Sequence edits in a minibinder against a Xanthomonas lysozyme inhibitor LprI family protein

Target sequence: MPALSVLLQGRFEGMPGEGAYNGDYVACQKQARGAIEHAACVSQEETVQDRRLNKAYKQLLTSLKADGRAKLVDAQRAWLLSRTKDGNLEAVIYGDSQPENIESAEAAMLRLSARADQLEKYLALIN

Starting binder sequence: MATVPREDFMTFAKLVVALVAKRNGEPNDQAEETKRAAREVVATSTDPELVKGIRETLRELES

Modelled complex:
């Protein structure tokens, strides 16, 4: 467990890129030993990507006019439903072994990261 | 811990994240809910290695 604390300490140092394959997550996974440390890296990164997604979404809501805001809200509701459905499907597809639990958690985190990328791209295009 | 429910395994992972934050003197705004969820896993899980790991982690978090 000690190696994980060192890796998490570095995540606020202005690493290149904000996506899931940023230096903090990669470094965490390189130092992780055993299944639970790998899962901890995923769990921490999921929190980071969730906050990133919500920040981009709120900034888009503020930047768009009423018509654009309505379309954004509608698109986000559809995405949230798709996320729920993917989670339900993956509960059937993945078994309960430790590697499968980690892979399933990473897939869920990567969906958050990909959506955050999309919303940040939209924000960049309208600013 | 050959097979455990994903939710229980990931609760343990979240508890480790909270422990790392405590060791670094950093806040973790999910720590209290994570500890509550971890105690539930201890009460309900049939996997002795998972329960042992969670108990050890809770002990350090609460020391």
């Amino acid at each position: 467990m000690p190696a994980l604390s060192v890796l998490l300490q570095g995540r606020f140092e202005g690493m290149p890129g904000e996506g899931a394959y940023n230096g903090d997550y990669v470094a965490c996974q390189k130092q992780a030993r055993g299944a639970i440390e790998h899962a901890a890296c995923v769990s921490q990164e999921e929190t980071v990507q969730d906050r990133r997604l919500n920040k981009a979404y709120k900034q888009l809501l503020t930047s768009l006019k009423a018509d654009g805001r309505a379309k954004l809200v509608d698109a986000q509701r559809a995405w949230l439903l798709s996320r729920t459905k993917d989670g339900n499907l993956e509960a059937v597809i993945y078994g309960d072994s430790q590697p499968e639990n980690i892979e399933s958690a990473e897939a869920a985190m990567l969906r958050l990261s990909a959506r955050a990328d999309q919303l940040e791209k939209y924000l960049a295009l309208i600013n | 811990m050959a097979t455990v429910p994903r939710e229980d395994f990931m609760t343990f992972a979240k508890l480790v994240v909270a422990l790392v934050a405590k060791r670094n003197g950093e806040p973790n705004d999910q720590a209290e809910e994570t500890k509550r969820a971890a105690r539930e896993v201890v009460a309900t899980s049939t996997d002795p290695e998972l329960v042992k790991g969670i108990r050890e982690t809770l002990r350090e978090l609460e020391s």

All structures and binding outcomes were computational predictions, and none was tested experimentally.

Step 1. According to the structural model, the binder edits p.Thr3Asn and p.Met10Val greatly decreased binding relative to the parent, here the starting design. Loop residue Thr3 had rested against target Asp96, and Met10, in helix 1, against target Ala39 and Ala105. The variant could not be placed reliably. Valine may have been too short to replace methionine, although neither edit was tested alone.

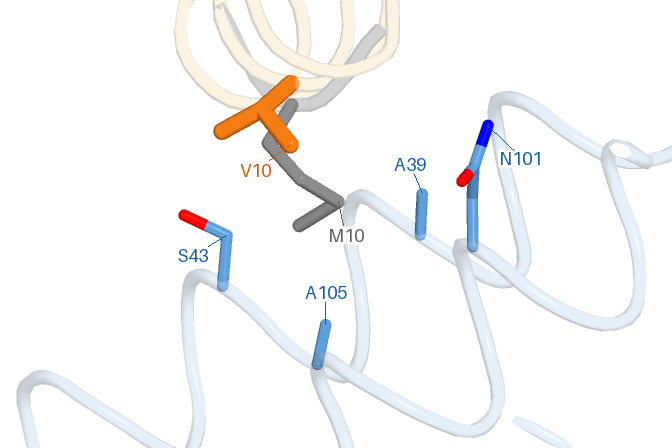
The p.Met10Val site with target Ala39, Ser43, Asn101 and Ala105, showing the old side chain in gray, the new in orange and target residues in blue. These views use one predicted model apiece and draw its polar contacts as dashes; the text follows the consensus of the predictions, so the two can differ.

Step 2. For the variant carrying p.Arg6Ser and p.Lys14Asn in helix 1, predicted binding was far weaker than the parent's. Arg6 had contacted target Asn101 and hydrogen-bonded to target Ser104, whereas Lys14 only grazed target Ser43. No dependable complex emerged, possibly because serine lacked arginine's reach.

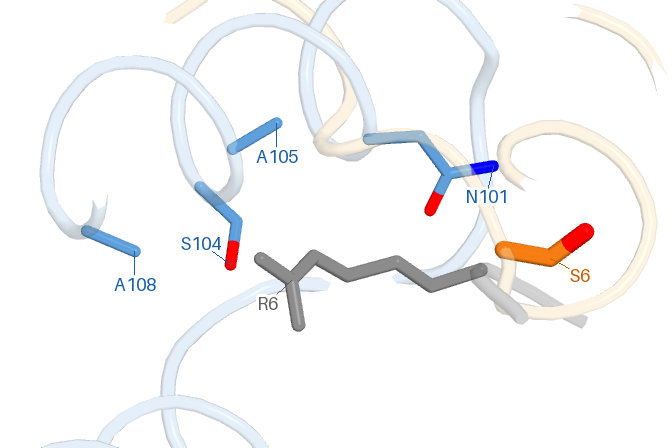
The p.Arg6Ser edit, overlaid on the parent's pose, with target Asn101, Ser104, Ala105 and Ala108.

Step 3. With p.Phe12Leu and p.Asp29Glu, the binder was predicted to associate more readily and became the new parent. Leu12 preserved the nonpolar contact between helix 1 and target Ile36, which binder Met1 now also met. In the loop, Asp29's salt bridge to target Arg51 gave way to a marginal contact. These changes did not clearly explain the gain.

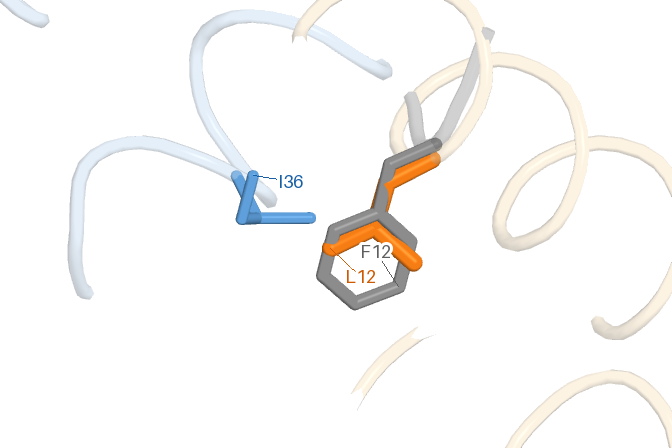
The p.Phe12Leu edit beside target Ile36.

Step 4. The modelled interaction of the p.Thr3Leu and p.Val4Ile variant lost much of the parent's strength. Leu3 still lay against target Asp96, but Ile4 lacked Val4's backbone hydrogen bonds to target Asp96 and Asn101. The binder shifted, its Asn24 reaching target Gly19 while its Met1 and Arg6 lost packing contacts. The bulkier pair may have unseated the N-terminal loop.

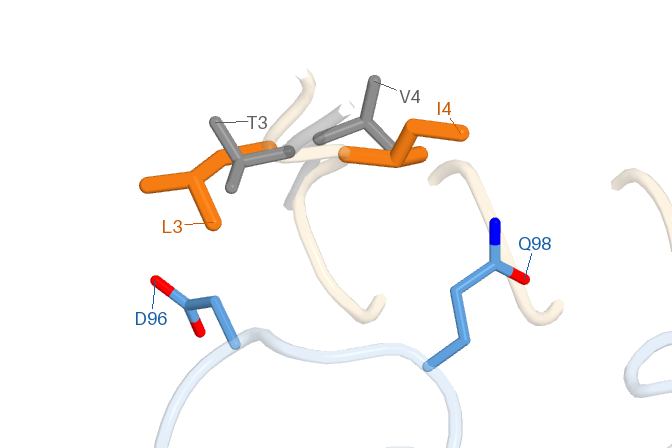
The p.Thr3Leu and p.Val4Ile edits near target Asp96 and Gln98, with the parent overlaid on the variant's pose.

Step 5. Swapped into the parent, p.Val20Arg boosted predicted binding and was carried forward. The parent's Val20, in helix 1, had no consistent partner, whereas Arg20 lightly touched target Cys28, Glu37, Ala40 and Cys41. A longer, positively charged side chain plausibly suited the acidic Glu37, although no salt bridge was seen.

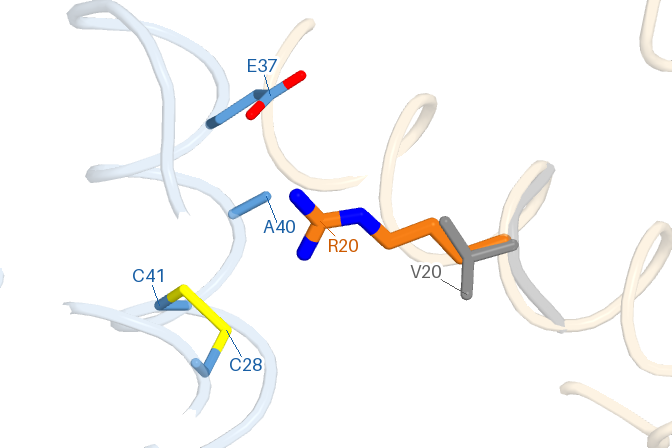
The p.Val20Arg edit with target Cys28, Glu37, Ala40 and Cys41.

Step 6. With p.Ala13Val and p.Lys14Leu in helix 1, computed binding went down. Val13 extended alanine's contact with target Ala39 to Ile36 and Ala40, and Leu14, like lysine, only brushed target Ser43. Binder Arg20 gained a hydrogen bond to target Gln44, but Thr3's packing and both of Val4's backbone hydrogen bonds disappeared. Extra bulk beneath the helix may have displaced the binder's loop.

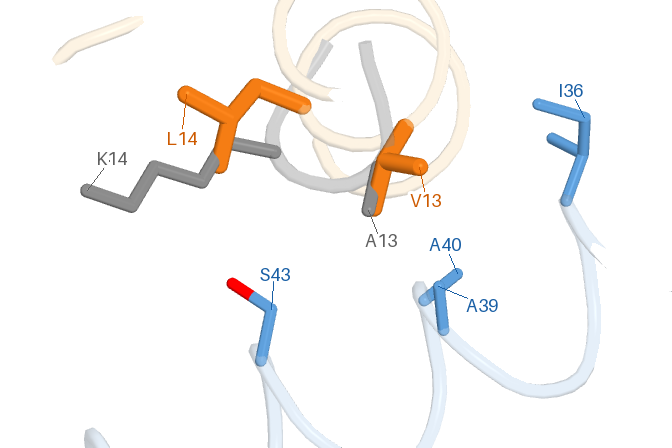
The p.Ala13Val and p.Lys14Leu edits with target Ile36, Ala39, Ala40 and Ser43.

Step 7. In the structural model, p.Val4Tyr sharply decreased binding. Tyr4 leaned on target Gln98 but lacked the backbone hydrogen bonds to target Asp96 and Asn101. Binder Met1 and Thr3 also lost their contacts with target Gln98 and Asp96, respectively. This single edit suggested that a large ring prevented the loop backbone from lying against the target.

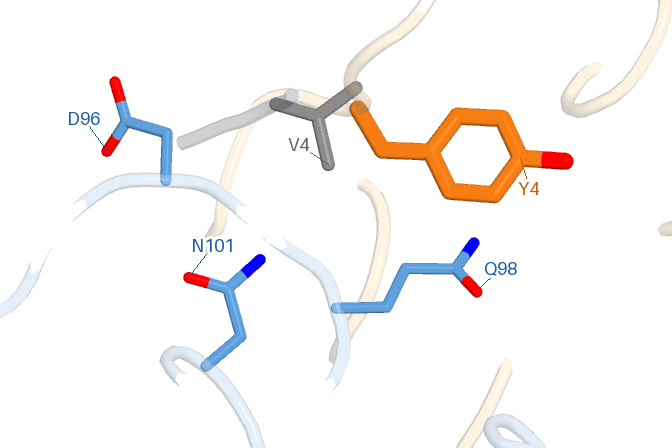
The p.Val4Tyr edit with target Asp96, Gln98 and Asn101.

Step 8. The p.Met1Val and p.Ala13Leu variant was assessed, and its predicted binding was much weaker than the parent's. Met1 had engaged target Gln98 through packing and a backbone hydrogen bond, while Ala13 had sat against target Ala39. No reliable binding mode was found. Crowding at binder position 13 would agree with step 6, but the Met1 edit may have contributed.

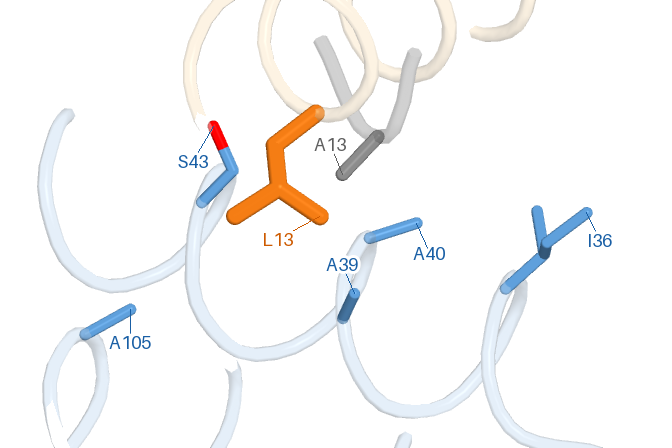
The p.Ala13Leu edit with target Ile36, Ala39, Ala40, Ser43 and Ala105.

Step 9. Carrying p.Phe9Met and p.Lys14Gln, the binder was expected to associate about as readily as the parent, which was retained. Phe9, in helix 1, had nestled among target Ala35, Ile36, Ala39, Gln98, Asn101 and Ile102, and Met9 kept all but Ala39. Gln14, like lysine, skimmed target Ser43. Flexible, nonpolar methionine apparently fitted this largely hydrophobic pocket.

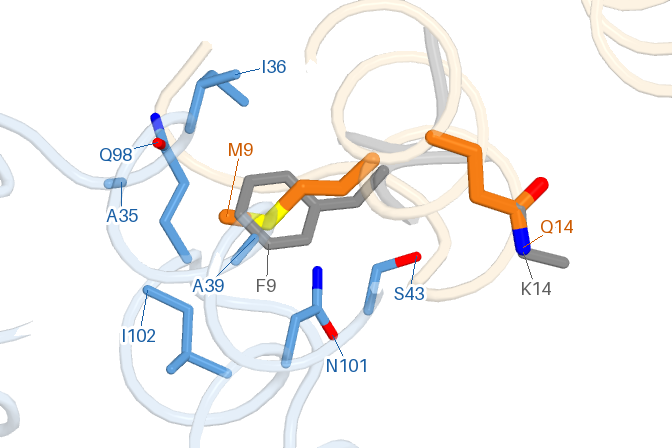
The p.Phe9Met and p.Lys14Gln edits with target Ala35, Ile36, Ala39, Ser43 and Ile102.

Step 10. With p.Val4Ser and p.Phe9Pro, the modelled interaction lost considerable strength against the parent. The binder could not be positioned with confidence, leaving the fate of Val4's hydrogen bonds unknown. Proline probably underfilled Phe9's pocket and distorted helix 1, although its effect was not separated from serine's.

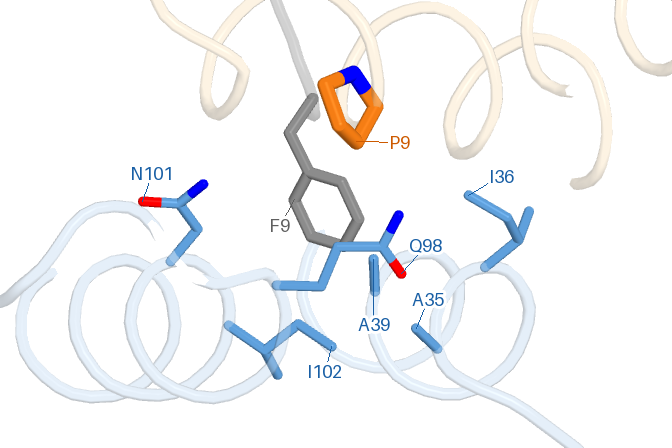
The p.Phe9Pro edit with target Ala35, Ile36, Ala39, Gln98, Asn101 and Ile102.

Step 11. Introduced into the parent, p.Val4Ile and p.Phe9Trp severely impaired predicted binding. The same loop anchor and pocket residue were replaced, and no trustworthy complex resulted. Tryptophan may have been too large for the pocket, but Ile4 had also accompanied the loss in step 4.

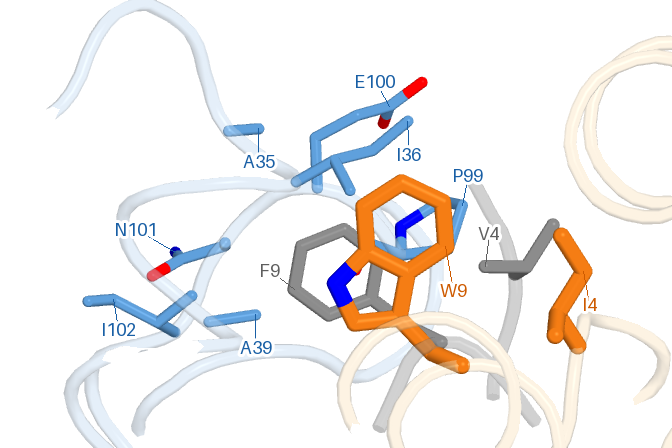
The p.Val4Ile and p.Phe9Trp edits with target Ala35, Ile36, Ala39 and Pro99 through Ile102.

Step 12. With p.Met1Ala and p.Phe9Tyr, computed binding fell steeply. Both original residues had touched target Gln98, and the variant's placement was too uncertain to assign new contacts. Burying tyrosine's hydroxyl in the mostly nonpolar pocket may have been costly, as may shortening Met1.

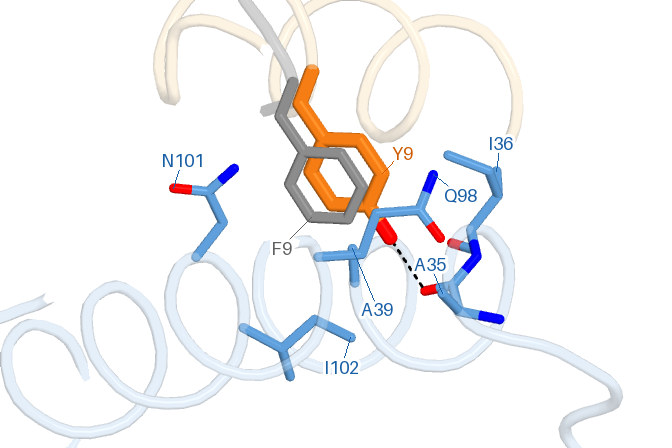
The p.Phe9Tyr edit with target Ala35, Ile36, Ala39, Gln98, Asn101 and Ile102.

Step 13. According to the model, p.Phe9Tyr with p.Ala13Met greatly decreased binding. The parent's Phe9 and Ala13 had both met target Ala39, and enlarging them left no credible bound arrangement. An unwelcome hydroxyl, crowding under the helix or both could have been responsible.

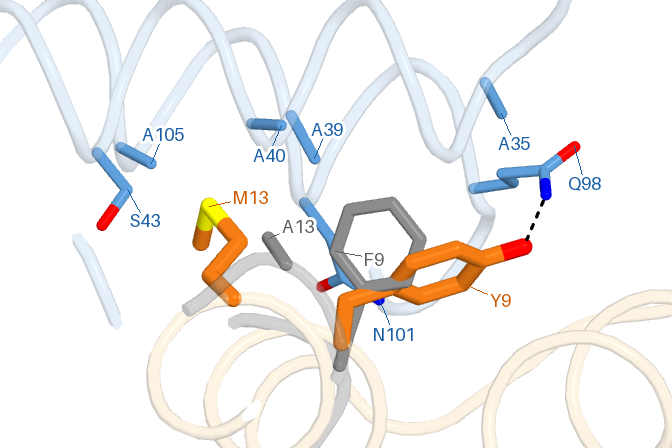
The p.Phe9Tyr and p.Ala13Met edits with target Ala35, Ala39, Ala40, Ser43, Gln98, Asn101 and Ala105.

Step 14. For the p.Pro5Ala variant, predicted binding was far weaker than the parent's. Loop residue Pro5 had only grazed target Asp96 and Asn101, and Ala5 made no lasting contact. Binder Arg6 gained hydrogen bonds to target Asn101 and the backbone of target Tyr94 and Gly95, but binder Met1 and Thr3 released target Gln98 and Asp96. Proline's rigidity had probably held the loop in shape.

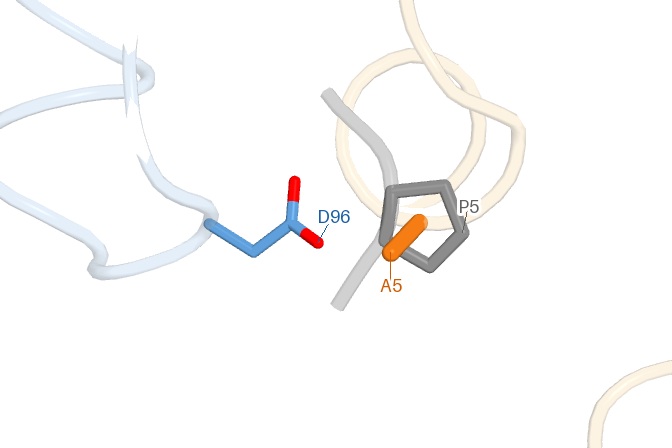
The p.Pro5Ala edit near target Asp96.

Step 15. With p.Thr3Ser and p.Glu7Lys, the binder was predicted to associate more readily than the parent, and both edits were kept. Ser3 preserved the contact with target Asp96, while binder Met1 stopped packing against target Gln98. Position 7, in helix 1, had no steady partner before or after, so the contacts did not explain the gain. The charge reversal may have complemented acidic target residues at a distance.

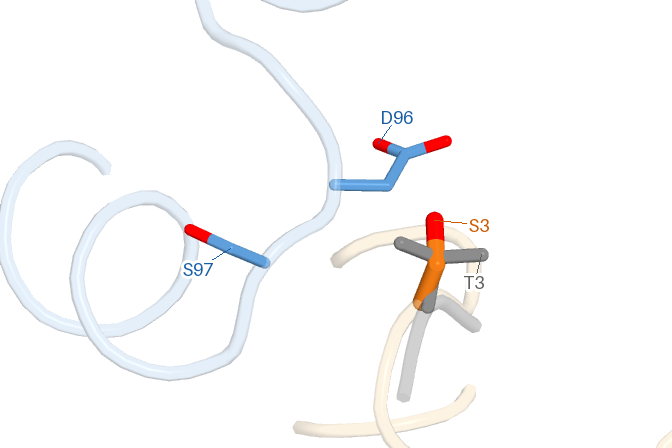
The p.Thr3Ser edit with target Asp96 and Ser97.

Step 16. The modelled interaction of the p.Arg6Trp and p.Glu33Ala variant lost a great deal of strength against the parent. Arg6 had formed a salt bridge with target Glu90 and hydrogen bonds with target Ser104, whereas Trp6 merely rested against target Asn101 and Ile102. Binder Val4 also lost its backbone hydrogen bonds. Position 33, in helix 2, made no steady contact in either form, so the loss of arginine was the likelier, though unproven, cause.

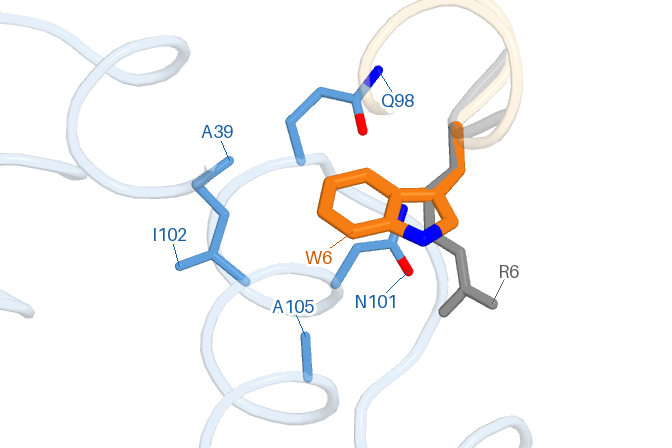
The p.Arg6Trp edit near target Ala39, Gln98, Asn101, Ile102 and Ala105, with the parent overlaid on the variant's pose.

The best design came from step 15 and combined p.Thr3Ser, p.Glu7Lys, p.Phe12Leu, p.Val20Arg and p.Asp29Glu. Its interface was modelled with confidence, and its predicted binding far exceeded that of the starting design.

Final binder sequence: MASVPRKDFMTLAKLVVALRAKRNGEPNEQAEETKRAAREVVATSTDPELVKGIRETLRELES

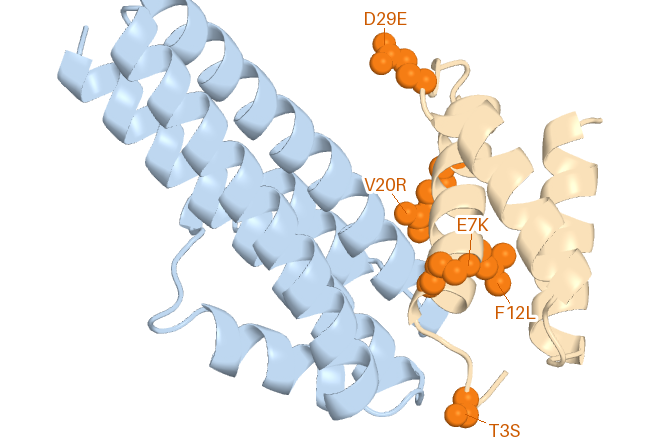
The whole final complex, with the target in pale blue, the binder in pale orange and side chains differing from the start as orange spheres.

Overall, the predictions favored a nonpolar face on binder helix 1. Phe9 filled the pocket around target Ile36 and Ile102, supported by binder Met10, Leu12, Ala13, Val16 and Val17. Methionine was tolerated at position 9. Variants with proline, tyrosine or tryptophan there, or with larger residues at position 13, fared worse, although each carried a second edit.

The favored polar contacts joined binder Arg6 to target Glu90 and Ser104, and binder Glu29 to target Arg51, a salt bridge in the final model. Arginine was also preferred to valine at binder position 20, near target Glu37. Finally, the models favored an N-terminal loop with a small polar residue at position 3, valine at 4 and proline at 5, its backbone hydrogen-bonded to target Asp96, Gln98 and Asn101. They disfavored added bulk at position 4 and replacement of Pro5, and new contacts elsewhere did not compensate when this loop lost its hold.